The target is a lipoyl-binding domain-containing protein from unclassified Planctomycetota.

Target sequence: MPELGIEDQPIVVSLWLVEQGSRVAEGEPLLEVLAGPATVDLPAPADGVLIEKLVEEDDPLVVGQRLAVIESD

Starting minibinder: MEEEAEKNFRVTIRARPKNDEELRLVLEIILAIIRLAAENGASANPEYKYYEPDADDPEPEVEFEFRMDRRALAILFAALGLEIDPD

Predicted structure:
């Protein structure tokens, strides 16, 4: 039961912090999500270019949800 | 110079809990992150900050800032069930 989706409050996309097609830096805030009453800023895991956003603001997130494609080379 | 000695990711969790129930949920999330990191031998250390209301931000805010190594961050994404695909 150590998941962040407590009870029946799923994680929801709040705000994209970068634009599709832009360069992202490792550790740069990438996506803001809502976990119940809390706002969580998720950082980019690598330097690269945000090629594609796979979720939109207000989308509920499920286990296995792909968020984005980053070309990291 | 010490900023580049070793990369640590910052994961920020912010909330303005309006009652005890919301506060409890926030704390459960914080504890779940700590436990997840510990179970996987990773480093995730929270720092608590309280922001008092002012003219620009009239509601109090609590903030937990986790400093995570790369392994802890990868484990967090996996535990959330969230993926970022390389191309």
């Amino acid at each position: 039961m150590p998941e962040l989706g407590i009870e029946d409050q799923p994680i929801v996309v709040s705000l994209w912090l970068v634009e599709q097609g832009s360069r992202v830096a490792e550790g740069e805030p990438l996506l803001e999500v809502l976990a119940g009453p809390a706002t969580v800023d998720l950082p980019a895991p690598a330097d690269g270019v945000l090629i594609e956003k796979l979720v939109e603001e207000d989308d509920p997130l499920v286990v296995g949800q792909r968020l984005a494609v980053i070309e990291s080379d | 110079m010490e900023e580049e000695a070793e990369k640590n990711f910052r994961v920020t969790i912010r909330a303005r809990p309006k009652n005890d129930e919301e506060l409890r949920l926030v704390l459960e999330i914080i504890l779940a992150i700590i436990r997840l990191a510990a179970e996987n031998g990773a480093s995730a250390n929270p720092e608590y900050k309280y922001y008092e209301p002012d003219a620009d931000d009239p509601e109090p805010e609590v903030e937990f800032e986790f400093r995570m190594d790369r392994r802890a961050l990868a484990i967090l994404f996996a535990a959330l069930g969230l993926e970022i695909d390389p191309d």

All structures and effects on binding described here are computed predictions, not measurements.

The first mutant carries E22->H, in the binder's first helix, and is predicted to bind about as tightly as the starting design, which remains the reference. Histidine rests against target P37 as glutamate does, so this contact apparently needs no negative charge.

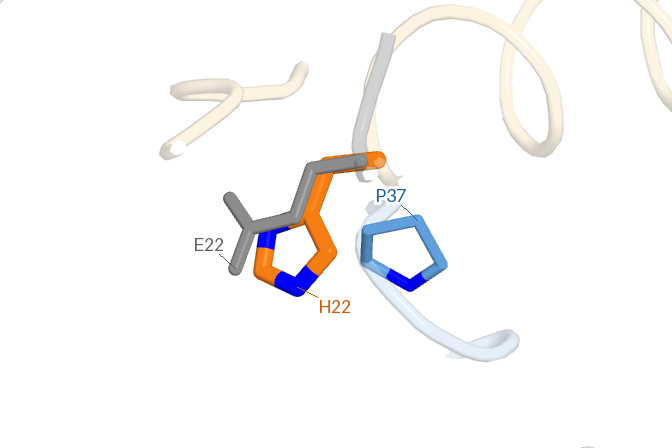
E22->H beside target P37, with the old side chain gray, the new one orange and target residues blue. Only one of the repeated predictions is pictured each time, with dashes for its possible hydrogen bonds; the text counts only contacts that most of the models share.

With A32->G, in the same helix, the binder is expected to bind more avidly, and this mutant becomes the reference. Both alanine and glycine only graze target L4. Elsewhere, binder K7 gains a salt bridge to target E26, but the local contacts do not explain the improvement.

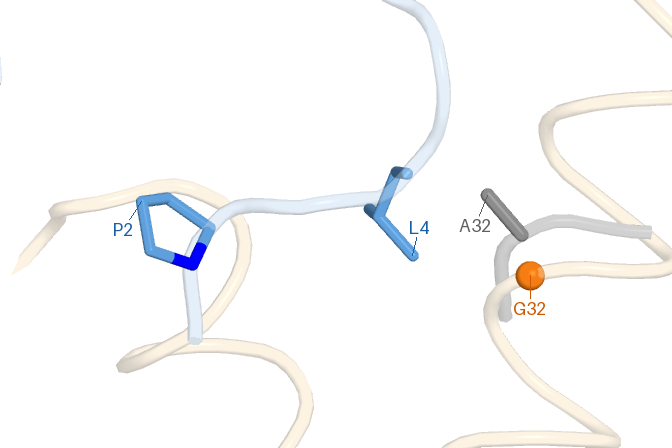
A32->G with target P2 and L4.

F9->K, in the first strand, is predicted to impair binding severely. The phenylalanine lies against target E26, G27, P43 and P45, whereas lysine merely brushes G27. Binder K7 also loses target E26, and binder R70 its hydrogen bond to the target P45 backbone. A flexible, charged chain is probably a poor substitute for a ring against this proline-rich surface.

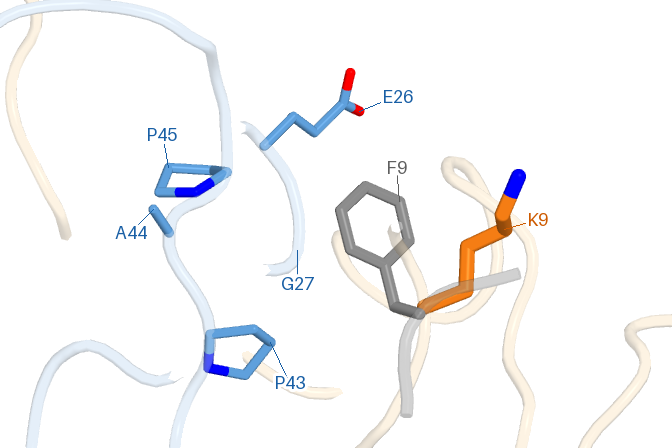
F9->K with target E26, G27 and P43 to P45.

With F9->V and the second-helix swap L76->R, predicted affinity falls sharply. Valine keeps target E26 and G27 but reaches neither proline, suggesting that hydrophobicity alone is insufficient. Arginine at 76 sits loosely beside target V40 and L42, bringing charge to a nonpolar area. Either swap could be responsible.

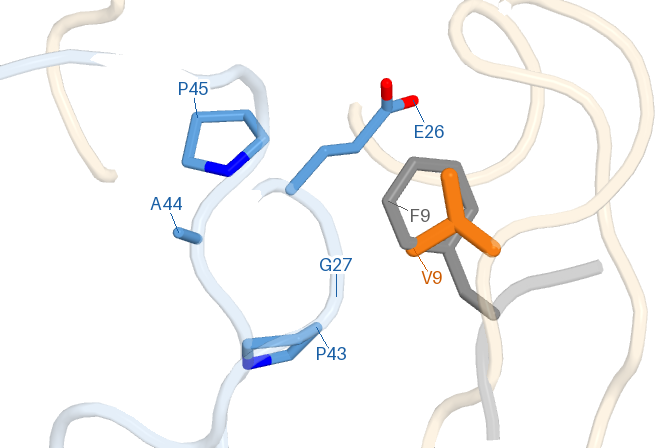
F9->V with target E26, G27 and P43 to P45.

The loop swap K7->N seems not to matter for modelled binding, and the reference stands. Asparagine makes no stable contact with the target, giving up the salt bridge to its E26. That bridge is therefore unlikely to account for the benefit of A32->G.

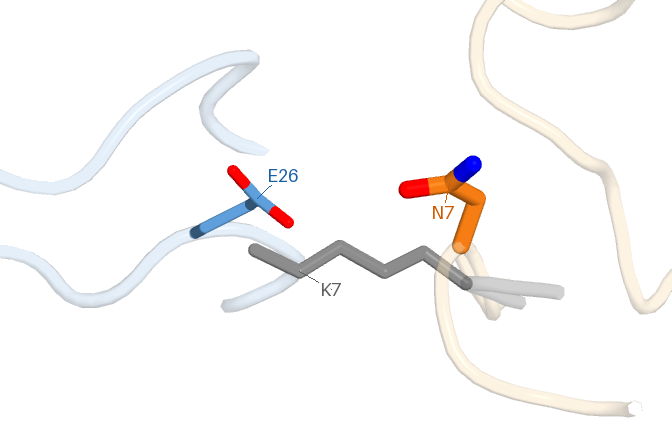
K7->N with target E26.

The computed effect of F9->W together with E83->M is weaker binding. Tryptophan keeps only target E26, and binder L73 loses target P45. Methionine, in the loop after the second helix, preserves the backbone hydrogen bonds to target Q65 and L67 and the contact with R66. The larger ring is thus the likelier cause, although it is not tested alone.

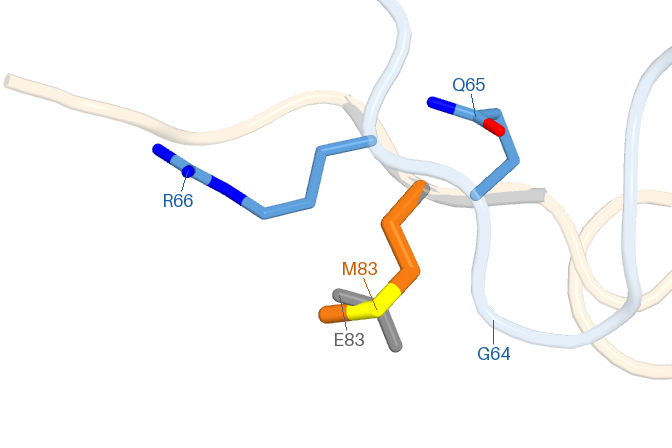
E83->M with target G64, Q65 and R66.

The next mutant, E83->D, is modelled as binding about as tightly as the reference and is not retained. The shorter acid still lies against target R66 and keeps the backbone bonds to Q65 and L67, which do not depend on side-chain length.

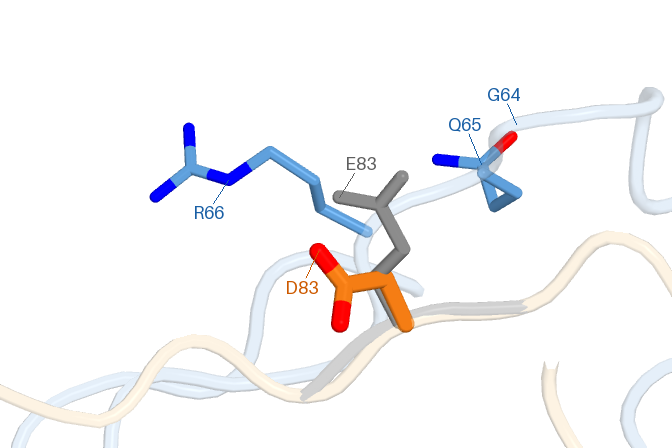
E83->D with target G64, Q65 and R66.

With L73->D, in the second helix, the binder is expected to bind far less avidly. Leucine covers target P43 and P45, while aspartate touches only P45, and binder R70 loses its hydrogen bond to that proline's backbone. The likely cost is placing a carboxylate against nonpolar rings that cannot compensate for its lost water.

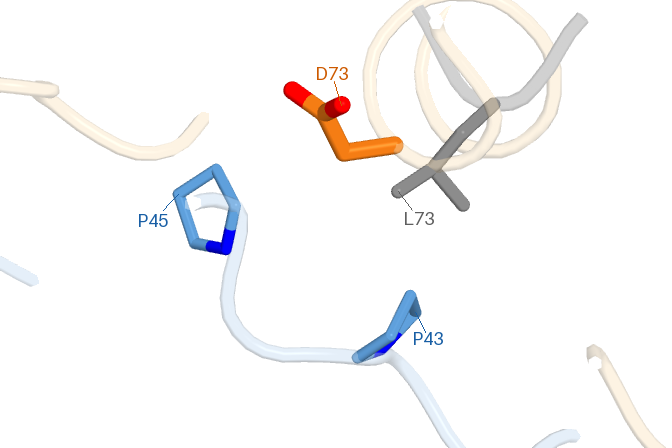
L73->D with target P43 and P45.

Combining E22->Q and E83->T probably makes no difference to predicted binding, so neither is kept. Glutamine maintains the contact with target P37. Threonine preserves the main-chain bonds at 83 and trades contact with target R66 for a hydrogen bond to the backbone of Q65. Neither position appears to need an acid.

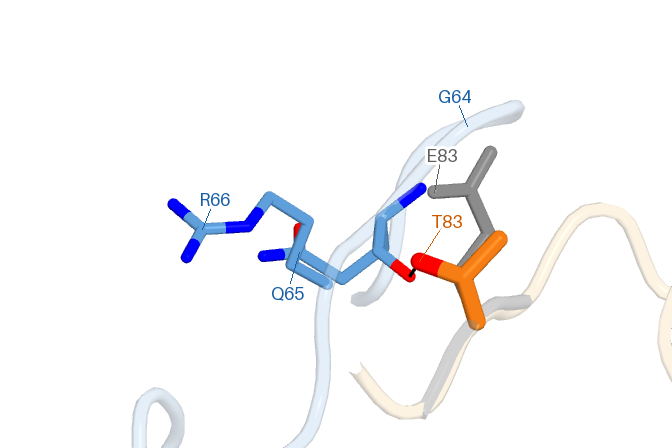
E83->T with target G64, Q65 and R66.

For R14->M with E22->F, computed affinity decreases. Methionine, in the first strand, keeps the backbone pairing with target T39 but loses arginine's packing against it and the salt bridges to target E32 and D41. Phenylalanine still meets target P37. Both swaps replace charge with a hydrophobic group, and their effects cannot be separated.

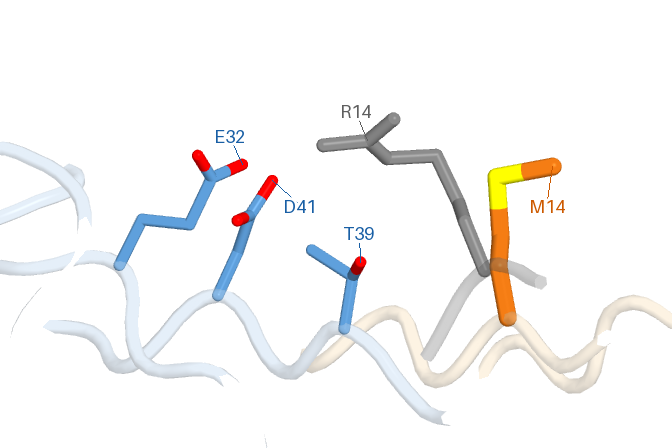
R14->M with target E32, T39 and D41.

F77->H, in the second helix, seems to hurt modelled binding. Histidine still contacts target L42, but binder F9 loses target P43 and P45, and binder R14 no longer rests against target T39. The smaller, more polar ring may suit the leucine less well and unsettle the neighbouring strand.

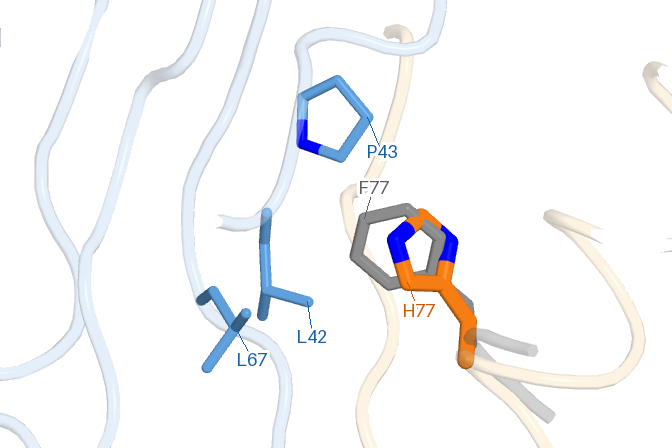
F77->H with target L42, P43 and L67.

The predicted effect of E28->D, in the first helix, is negligible, and the reference is unchanged. Glutamate skims target L4 and G5, and aspartate only L4, so little is at stake locally. The salt bridge from binder K7 to target E26 disappears, again without evident cost.

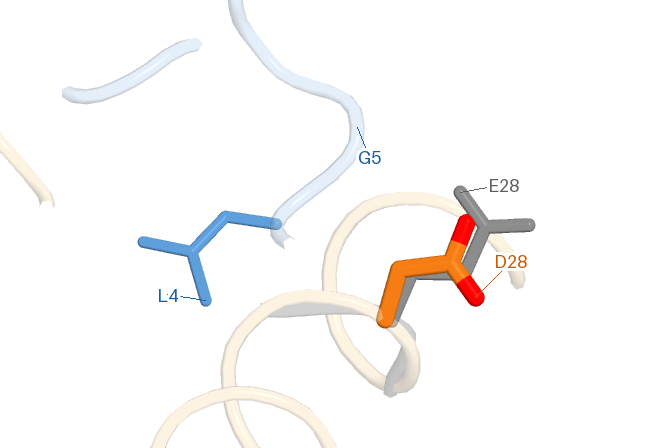
E28->D with target L4 and G5.

A mutant combining V11->E and L36->I is predicted to bind much more loosely than the reference. Valine, in the first strand, sits against target P43, whereas glutamate only skirts target residues 40 to 43, and binder F9 loses both target prolines. The first-helix swap at 36 is conservative and stays marginal, near target L4. An acid beside a nonpolar patch and target D41 is the more plausible cause, though it is not isolated.

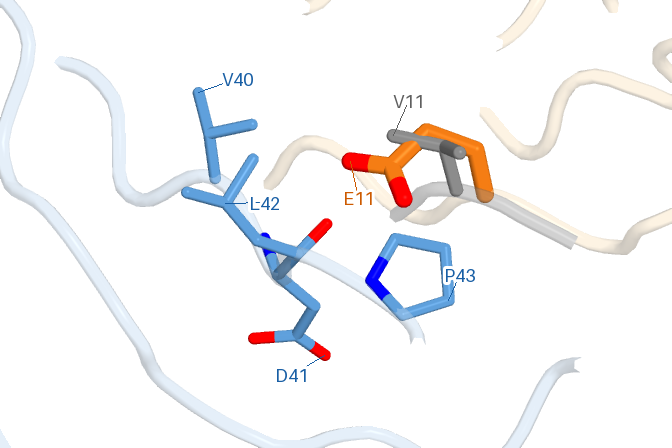
V11->E with target V40, D41, L42 and P43.

With R70->Y, in the second helix, the binder is expected to bind much as before, and the swap is not kept. Tyrosine gives up the salt bridge to target E26 and the hydrogen bond to the P45 backbone, retaining only a glancing contact with P45. These polar interactions seem to contribute little net stability.

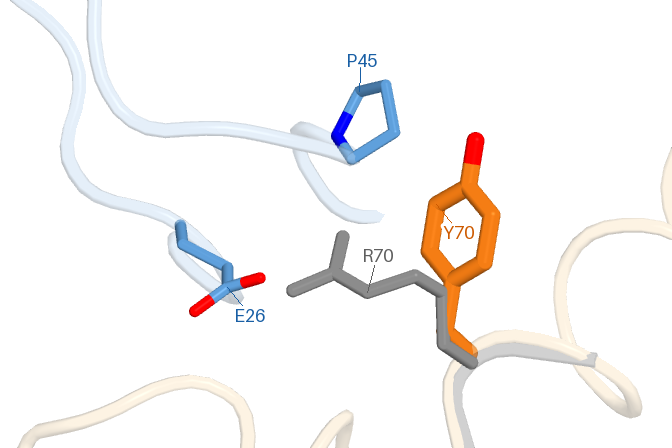
R70->Y with target E26 and P45.

F77->D is predicted to impair binding. Aspartate loses target L42 and finds no lasting partner, while binder I84 and D85 lose packing against target A68 and R66, respectively. Together with the histidine result, this suggests that position 77 needs a large nonpolar side chain.

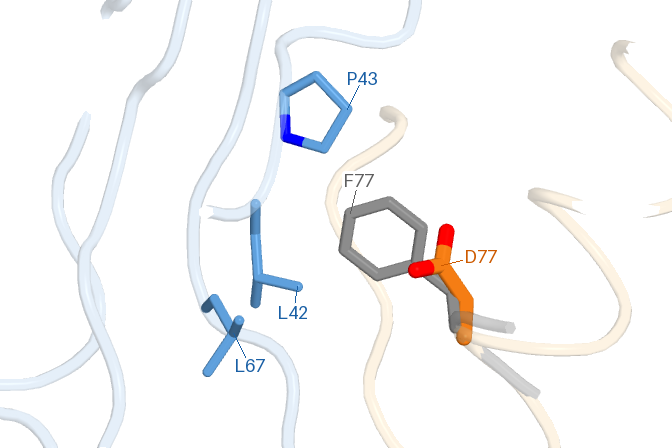
F77->D with target L42, P43 and L67.

With E28->K and P86->A, computed affinity increases, and both swaps enter the new reference. Lysine only skims target L4 and G5, as glutamate does, although a positive charge may suit this acidic target. Alanine, in the binder's terminal strand, lies lightly against target A46, I70 and S72. Binder D87 gains backbone hydrogen bonds with target S72, and binder R35 bonds to the backbone of target E3. Removing proline may let the strand pair further along the target, but neither swap can be credited alone.

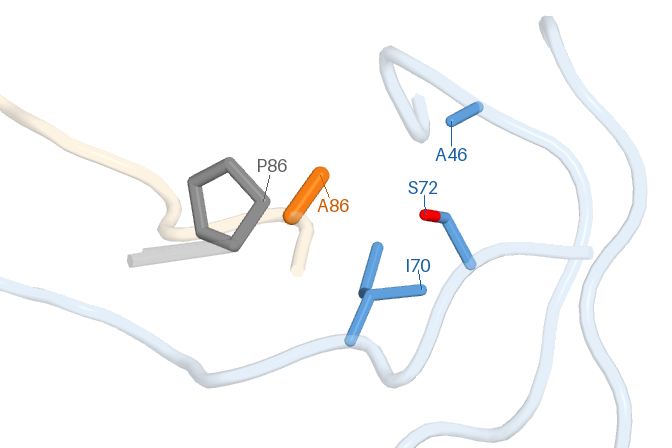
P86->A with target A46, I70 and S72.

I84->L, in the loop before that strand, seems to hurt modelled binding relative to the new reference. Isoleucine nestles among target P45, L67, A68 and I70. Leucine keeps P45 and I70 and reaches L30, but loses L67 and A68, while binder D85 loses target V69. Since the two residues are isomers, the pocket appears sensitive to where the side chain branches.

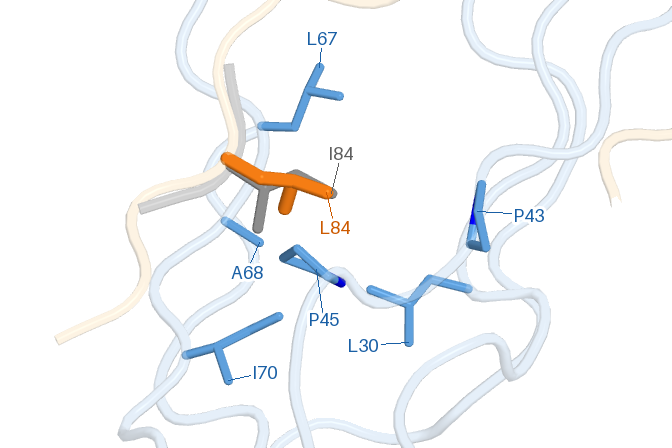
I84->L with target L30, P43, P45, L67, A68 and I70.

The computed effect of R14->S leaves binding comparable to the reference, which is retained. Serine forfeits the salt bridges to target E32 and D41 but keeps the backbone pairing with T39. The bridges thus look dispensable, and their loss alone is a doubtful explanation for the result of R14->M with E22->F.

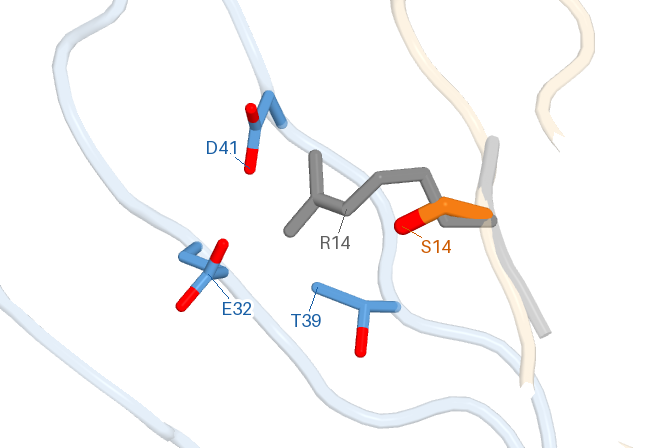
R14->S with target E32, T39 and D41.

The mutant carrying R70->K and D85->R is predicted to be a looser binder than the reference. Lysine keeps the salt bridge to target E26 but loses the bond to the P45 backbone. Arginine at 85 preserves the strand pairing with target A68 and I70, yet replaces a salt bridge to target R66 with a nearby like charge. Because position 70 tolerates tyrosine, this repulsion is the likelier cause, though the swaps are not separated.

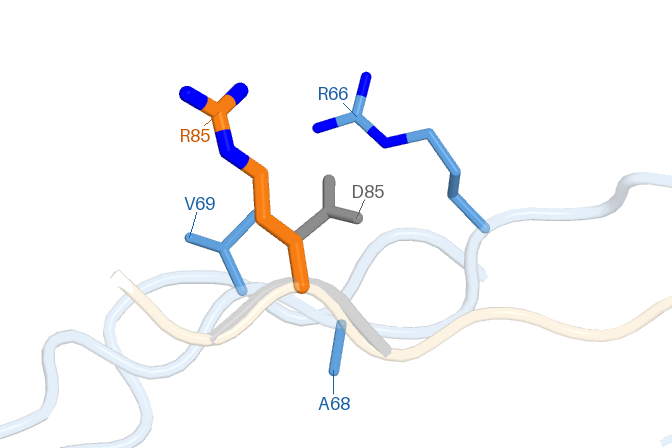
D85->R with target R66, A68 and V69.

The best design overall carries E28->K, A32->G and P86->A. It is predicted to bind far better than the starting design, with a confidently modelled interface.

Final sequence: MEEEAEKNFRVTIRARPKNDEELRLVLKIILGIIRLAAENGASANPEYKYYEPDADDPEPEVEFEFRMDRRALAILFAALGLEIDAD

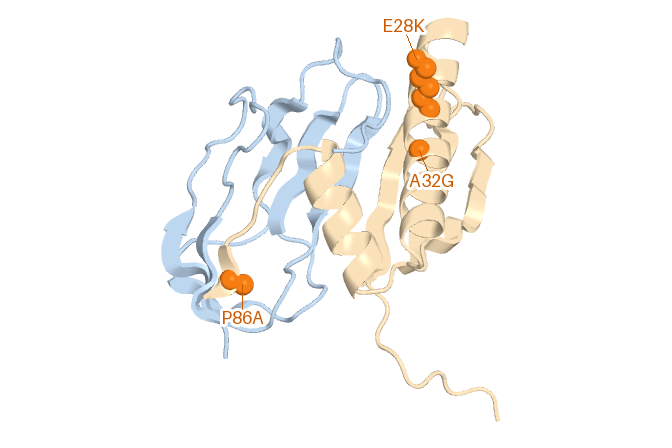
The final complex, with the target pale blue, the binder pale orange and side chains that differ from the start as orange spheres.

The predictions favor a binder that covers the target's L42, P43 and P45 with well-fitted nonpolar side chains: phenylalanine at 9 and 77, leucine at 73 and probably valine at 11. Beside them, binder position 84 prefers isoleucine to leucine. Backbone pairing flanks this core, joining binder T12 and R14 to target D41 and T39, and binder residues 81 to 87 to target residues 64 to 72. The favored design has alanine rather than proline at 86, lysine at 28 and glycine at 32, though only the glycine is tested alone. An acid at 85, opposite target R66, appears worth keeping.

Binder positions 22 and 83 accept several polar side chains, and the salt bridges from 7, 14 and 70 each seem optional. The predictions argue against charged or polar residues in the nonpolar core and, less conclusively, against a smaller or larger hydrophobe at 9 or a positive charge facing target R66.